# Minibinder mutations against a Novosphingobium CopG domain protein

An arginine stands out midway along a largely hydrophobic, helical site on the target, a ribbon-helix-helix CopG domain-containing protein from Novosphingobium. Leucines and phenylalanines supplied much of the surface offered to the 89-residue minibinder. All structures and outcomes here were computationally predicted, and none was verified by experiment.

Target sequence: MTKLIQCGLSVSPPQYERIKRLAQQHGRRQSECVRSMIDFALPLFELGQKIDFARLVTMLEFNTLALDTLVQRAAPEEADRLLDLAIEHAQTYHGA

Starting binder sequence: HKNFSPFAQFLLFFFGLLLFQMNLLAEVLKELKESGKMDQDFLDALTEKNEKNKKEFLEYAKIVEEEFGVGMDDIEEKAQEFDDEFRNS

A model of the two together, with the target as the first chain:
């Protein structure tokens, strides 16, 4: 059994209302909801010291631009079709 | 047991997507070089950049594995899922 340490935290009124709403929507206690947020945010802040996420996003941007350029130069009439497929794939991932 | 935390799942998704795109770009570049129908210096420049980016990506993947247990085999499996979806759409 993991032992929890109790501590006091103050949040702003808008933060409290958002936490309350999220807890109600998921059928969870407010403290469990906050703990889940901390579980996600702490490693994000800690990893930011070791990994350059901006650089990783730049790699993604480079790949996207390179592939688009190669399609436009190799098969310009199909470039619009590939864009339609990319939009469809993005809607599939973001709609999930 | 591979019960990843929500943050580790986000990392797996992001690294898997990026690896898929790097591998796809490498495949497209190889096919275009073999066709001979496009400027080879341009294709070589893109290939070099993609390989440099992949080296940096792999260094970051080692850190992710050490900190969160998301291994390269997990990332490769996720990238394969993206590739399967791409080919079947």
């Amino acid at each position: 059994m993991t032992k929890l340490i109790q501590c006091g935290l103050s949040v702003s009124p808008p933060q409290y209302e958002r936490i309350k709403r999220l807890a109600q929507q998921h059928g969870r206690r407010q403290s469990e909801c906050v703990r889940s947020m901390i579980d996600f945010a702490l490693p994000l802040f800690e990893l930011g010291q070791k990994i350059d996420f901006a650089r990783l996003v730049t790699m993604l941007e480079f790949n996207t631009l390179a592939l688009d350029t190669l399609v436009q130069r190799a098969a310009p009439e199909e470039a619009d079709r590939l864009l339609d497929l990319a939009i469809e794939h993005a809607q599939t991932y973001h709609g999930a | 047991h591979k019960n990843f935390s929500p943050f580790a799942q986000f990392l797996l998704f992001f690294f898997g997507l990026l690896l898929f795109q790097m591998n796809l770009l490498a495949e497209v570049l190889k096919e275009l070089k073999e066709s001979g129908k496009m400027d080879q210096d341009f294709l070589d420049a893109l290939t070099e950049k993609n390989e440099k980016n992949k080296k940096e990506f792999l260094e970051y993947a080692k850190i992710v594995e050490e900190e969160f247990g998301v291994g390269m085999d997990d990332i490769e499996e996720k990238a394969q899922e993206f590739d399967d979806e791409f080919r079947n759409s």

The binder's first helix lay along the target from Phe40 to Leu70. Its second helix ran back past the target's Phe62, that arginine (Arg55) and Lys50. Every mutation below was made in the binder, and each mutant was compared with the baseline, the best design up to that point, initially the starting sequence.

Mutant 1. F7L/F10M/N53L/Y60F weakened predicted binding and was dropped. On the binder, Leu7 no longer reached target Leu47, Met10 lost its hold on target Phe40, and Leu53 could not keep the hydrogen bond to target Arg55. Binder Leu53 and Phe60 found new packing around target Phe62 and Met59, respectively. This apparently failed to offset the losses, although no single mutation could be blamed.

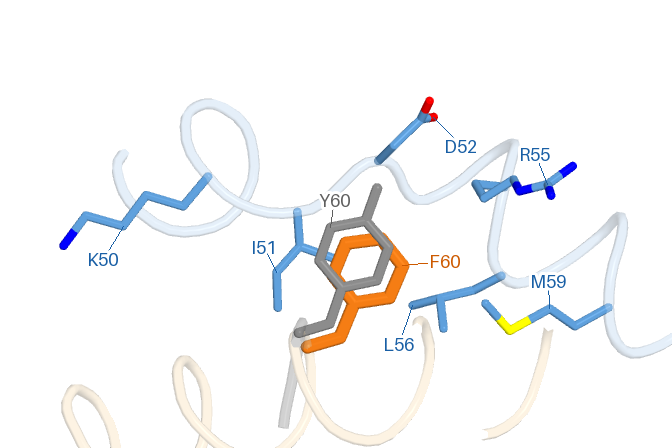
Y60F near target Ile51, Arg55, Leu56 and Met59, with the old side chain in gray, the new one in orange and target residues in blue. The close-ups each come from a single predicted structure, whose polar contacts are dashed; the discussion ignores those that don't recur across predictions.

Mutant 2. L25I left predicted binding about the same. Binder Leu25 had touched target Phe62, Asn63, Ala66 and Leu67, whereas isoleucine, which branches closer to the backbone, kept only Asn63 and Leu67. Among other shifts, binder Gln21 gained a hydrogen bond to target Asn63, which may have compensated.

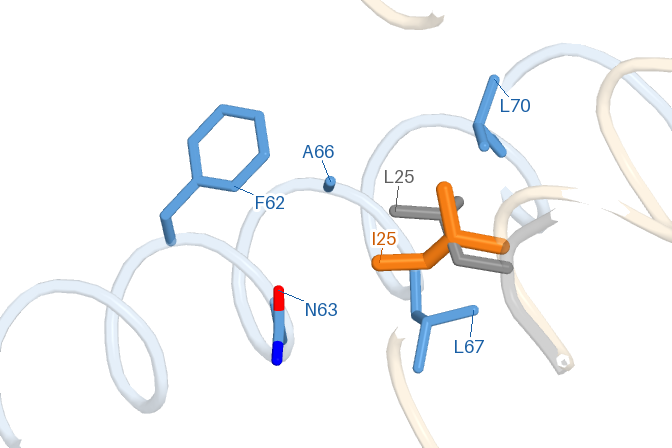
L25I beside target Phe62, Asn63, Ala66 and Leu67.

Mutant 3. F10W was predicted to be tolerated, with no clear gain. The larger ring retained the contact with target Phe40 and extended to target Phe53. There was evidently room for a bigger aromatic, but the added packing did not improve the result.

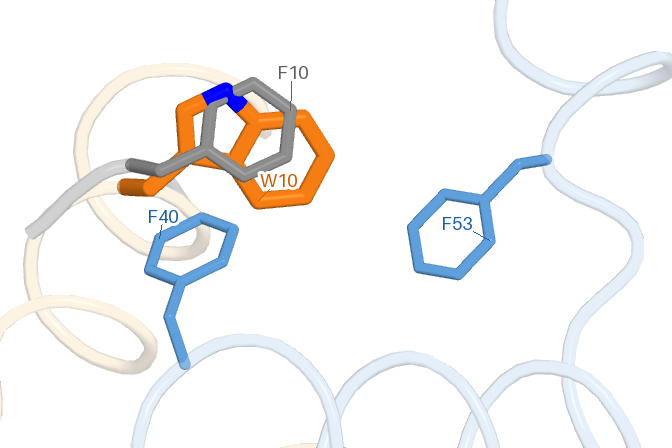
F10W with target Phe40 and Phe53.

Mutant 4. With L24I, the binder performed much like the baseline in silico. Binder Leu24 had rested against target Leu67, while isoleucine made no persistent contact. That contact was probably dispensable, perhaps because binder Leu25 and Val28 also covered this leucine.

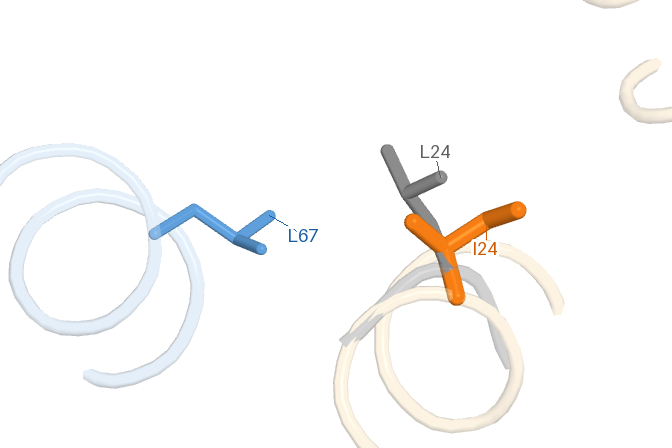
L24I next to target Leu67.

Mutant 5. M38Y made little difference to predicted binding. From a binder loop, the flexible methionine had touched target Arg73 and Ala74. The more rigid tyrosine kept only Ala74, suggesting that this end of the site did not demand an exact fit.

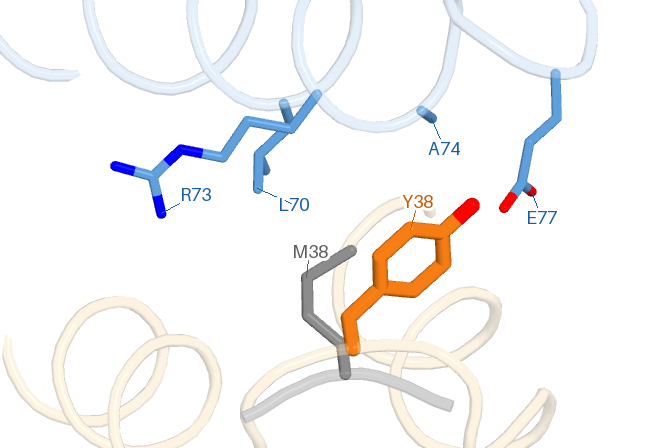
M38Y near target Leu70, Arg73 and Ala74.

Mutant 6. Q21T/F42M/F82V/F86T was predicted to be neutral overall. Binder Thr21 packed against target Asn63 as glutamine had, and added a hydrogen bond to it. Binder Met42 took over the contact with target Arg73, while positions 82 and 86 in the binder's third helix stayed clear of the interface. Small gains elsewhere, including a hydrogen bond from binder Asn23 to target Tyr93, brought no net benefit.

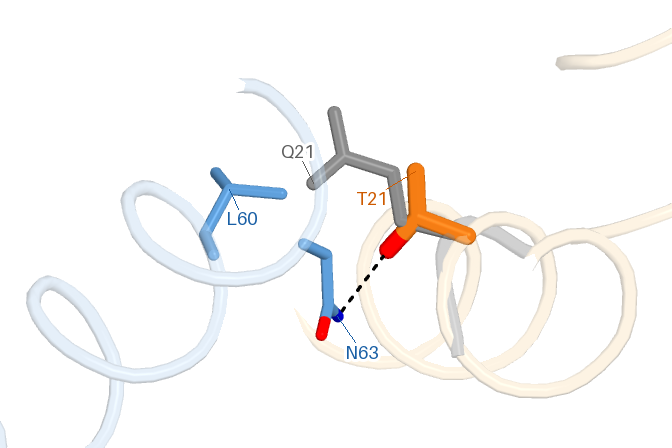
Q21T near target Leu60 and Asn63, with the old binder superimposed on the new pose.

Mutant 7. E85M had no appreciable effect in silico. Neither the charged glutamate nor the nonpolar methionine engaged the target consistently from the third helix, which probably explains the indifference.

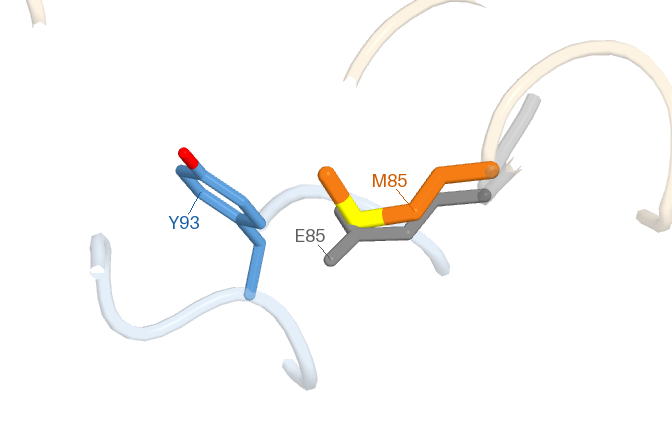
E85M and target Tyr93.

Mutant 8. After K49W, predicted binding was essentially unchanged. Tryptophan lay against target Phe62 just as lysine had, and binder Leu17 picked up target Leu60. Lysine's long hydrocarbon stem may already have provided what packing this spot could use.

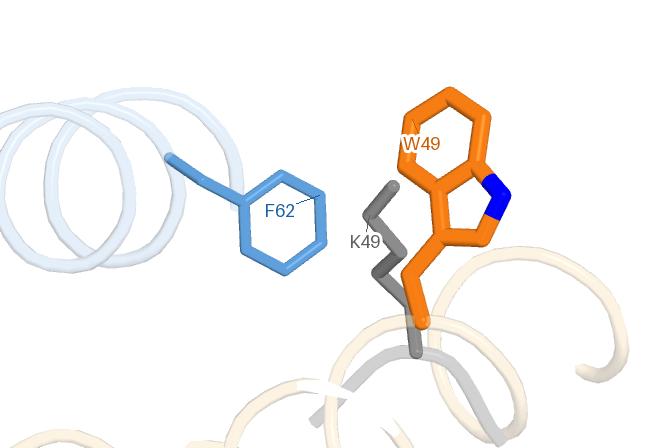
K49W beside target Phe62.

Mutant 9. L18I/L32M/E67Q/F86A roughly matched the baseline in silico. Binder Ile18 held target Leu56 and Leu60 but lost Met59, while binder Met32 added target Ala74 to its contact with Leu70. Binder Gln67 gave up the salt bridge to target Lys50, and Ala86 remained outside the interface. These effects may have been small or may have cancelled.

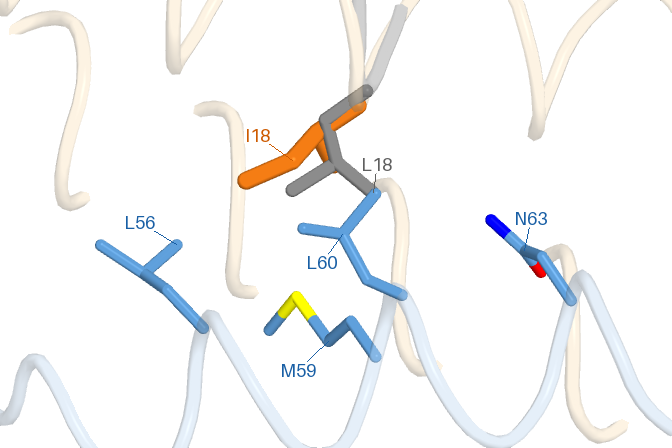
L18I among target Leu56, Met59, Leu60 and Asn63.

Mutant 10. F7E/L25A/F57I/E85K was predicted to be severely damaging. No reliable bound arrangement emerged, so the new contacts could not be read. Binder Phe7 had covered target Phe40, Pro43, Leu44 and Leu47, a greasy patch ill suited to glutamate, and alanine removed most of the well-packed binder Leu25. These were likelier causes than binder positions 57 and 85, which had made little or no contact, but the mutations were not tested separately.

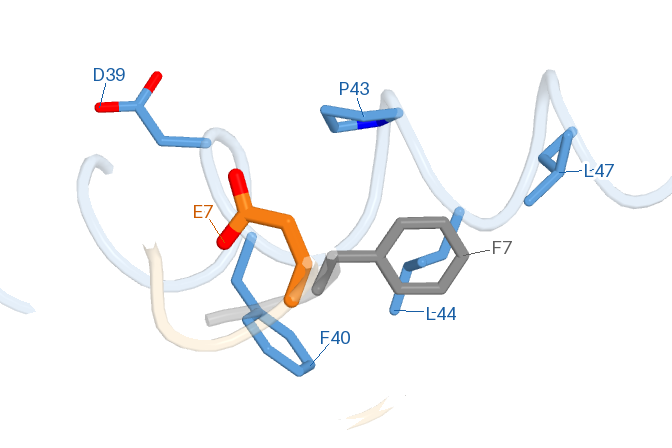
F7E with target Phe40, Pro43, Leu44 and Leu47.

Mutant 11. F15L/L18F/Q21L/L24V produced no real change in predicted binding. Binder Phe18 covered target Leu56, Met59 and Leu60 as leucine had, and binder Leu21 met target Asn63 through a backbone hydrogen bond. Binder Leu15 and Val24 lost touch with the target, and some neighboring packing also lapsed. The contacts did not explain why this cost so little.

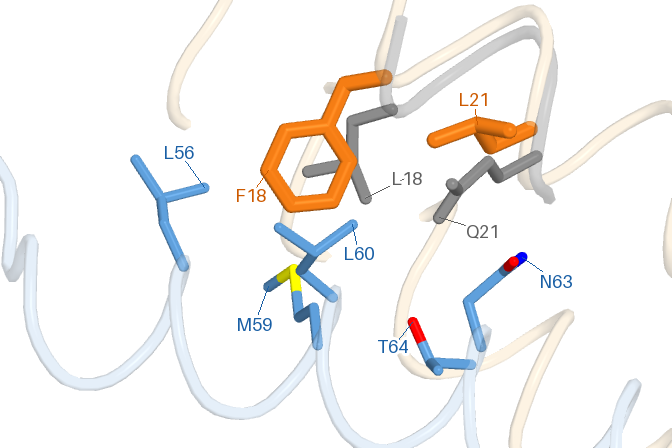
L18F and Q21L near target Leu56, Met59, Leu60 and Asn63.

Mutant 12. L46M was predicted to be tolerated without being an advantage. The side chain stayed on target Leu70 and traded Phe62 for Ala66, while binder Leu17 gained target Leu60. One medium-sized hydrophobic residue seemed to serve as well as the other.

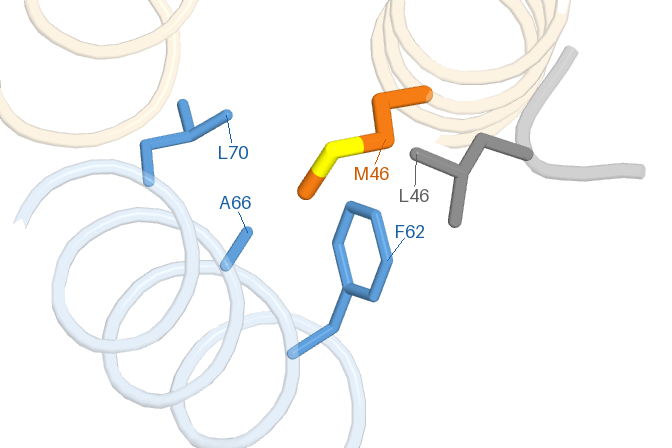
L46M facing target Phe62, Ala66 and Leu70.

Mutant 13. L25M came out level with the baseline in silico. Methionine preserved the contacts with target Asn63, Ala66 and Leu67 but missed Phe62. Together with L25I, this suggested that the position accepted differently shaped hydrophobic side chains of similar size.

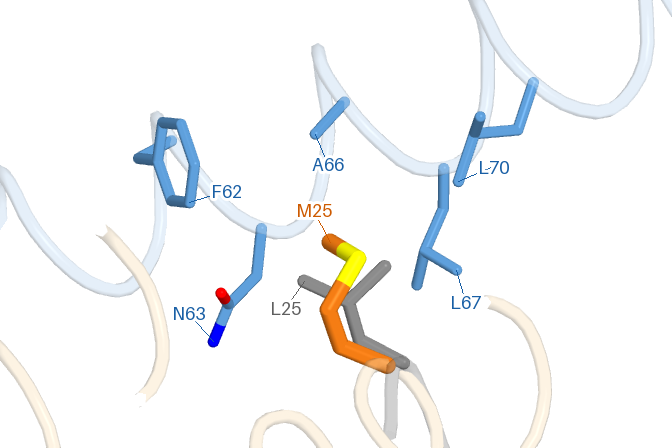
L25M beside target Phe62, Asn63, Ala66 and Leu67.

Mutant 14. E67Q, now on its own, scarcely altered predicted binding. The neutral amide still lay against target Lys50 but could not form a salt bridge. That charge pair therefore appeared to contribute little in the starting design, which was still the baseline.

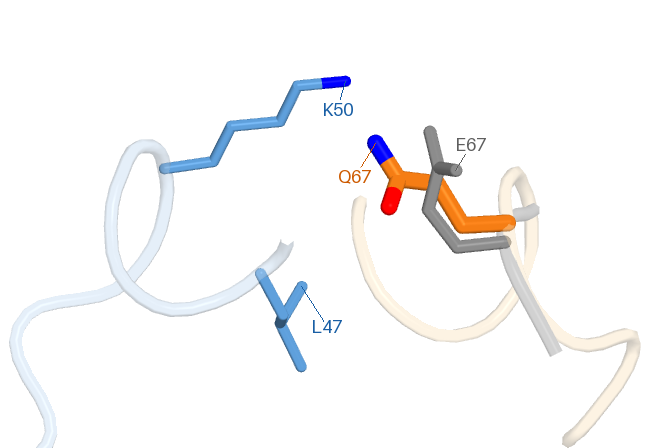
E67Q with target Leu47 and Lys50.

Mutant 15. F68R strengthened predicted binding and became the new baseline. Phenylalanine had packed against target Pro43 and Leu47. Arginine kept Pro43 and formed a salt bridge with target Glu46, while binder Glu67 took up Leu47 and binder Phe14 gained target Val57. Arginine plausibly suited this border of the hydrophobic patch because its stem could pack while its charged tip reached the acid.

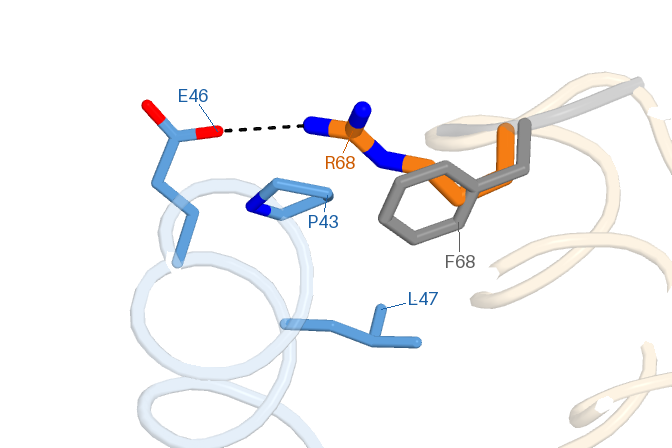
F68R near target Pro43, Glu46 and Leu47, with the old binder superimposed on the new pose.

Mutant 16. Adding K49E to the new baseline left predicted binding about where it was. Glutamate removed a positive charge close to target Arg55 and still touched target Phe62, but formed no salt bridge. Since lysine, tryptophan and glutamate all fared similarly here, charge seemed to matter little.

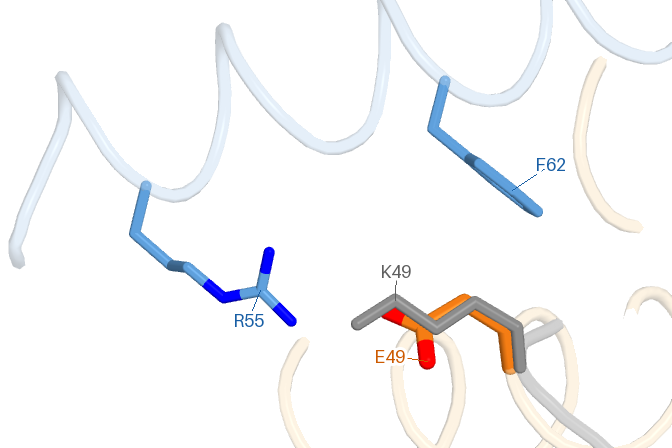
K49E with target Arg55 and Phe62.

Mutant 17. F14L/M22F/Q40M/E67D outperformed the baseline in silico and was carried forward along with F68R. Binder Leu14 kept target Phe53 and Leu56 but released Val57, and binder Phe22 spread from target Met59 onto Asn63. Binder Asp67 preserved the salt bridge to target Lys50, while Met40 made no lasting contact. Elsewhere, binder Phe10 reached target Phe53, and binder Gln21 packed against target Leu60 and hydrogen-bonded to Asn63, although binder Leu25, Leu46 and Asn53 each lost some packing. A better fit of the first helix was a possible explanation, but no individual mutation could be credited.

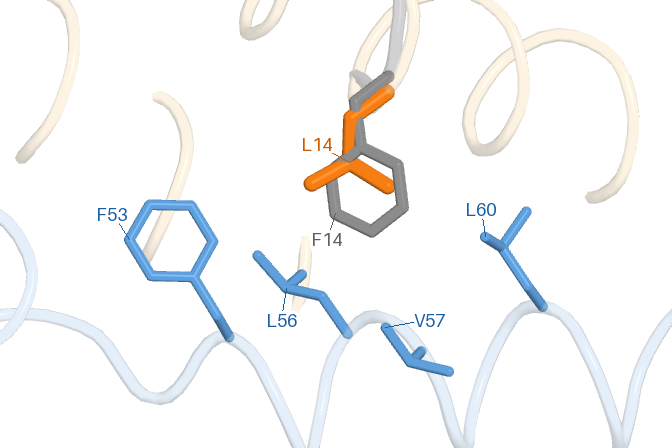
F14L among target Phe53, Leu56, Val57 and Leu60.

Mutant 18. S35A was predicted to be neutral and was not kept. Alanine generally favors a helix more than serine does, but neither residue made regular contact with the target.

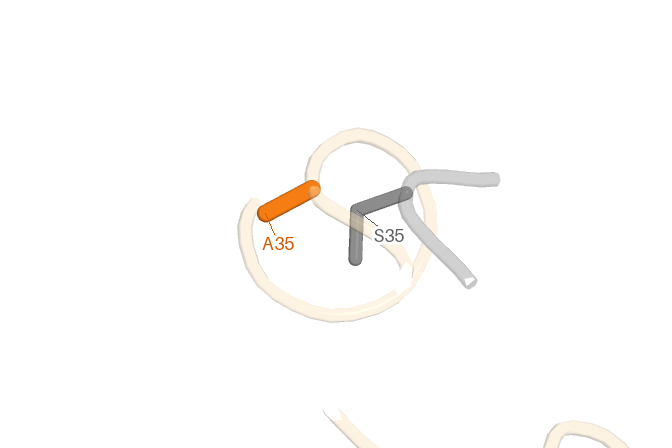
S35A, with no target residue near enough to be drawn.

The best design overall was mutant 17, carrying F14L/M22F/Q40M/E67D/F68R. It outperformed the starting binder in silico, and its interface was predicted with confidence.

Final binder sequence: HKNFSPFAQFLLFLFGLLLFQFNLLAEVLKELKESGKMDMDFLDALTEKNEKNKKEFLEYAKIVEEDRGVGMDDIEEKAQEFDDEFRNS

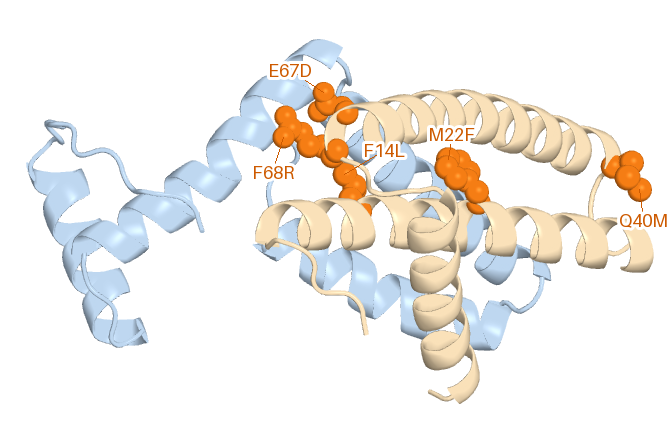
The final complex, with the target in pale blue, the binder in pale orange and side chains that differ from the start as orange spheres.

The predictions favored a continuous hydrophobic face on the binder's first helix. Binder Phe7 covered the target patch from Phe40 to Leu47, with an aromatic at position 10 beside it. Binder Leu11, Leu14, Phe15, Leu18 and Phe22 lined target Phe53, Leu56, Met59 and Leu60, and binder Leu25, Val28, Leu29 and Leu32 continued over target Leu67 and Leu70. Many hydrophobic exchanges along this face were tolerated, though extra bulk alone brought no gain.

Around that core, the favored design paired polar side chains with polar partners: binder Gln21 with target Asn63 and Thr64, binder Asn53 and Glu56 with target Arg55, and binder Asp67 with target Lys50, although the charge at 67 had been dispensable in the starting design. The only improvement traced to a single mutation was a long, positive side chain at binder position 68, facing target Glu46. The predictions argued against shrinking or charging binder Phe7, cutting Leu25 down to alanine, and giving up the Phe10 ring or the Asn53 hydrogen bond, with the caveat that these changes were seen only in combinations.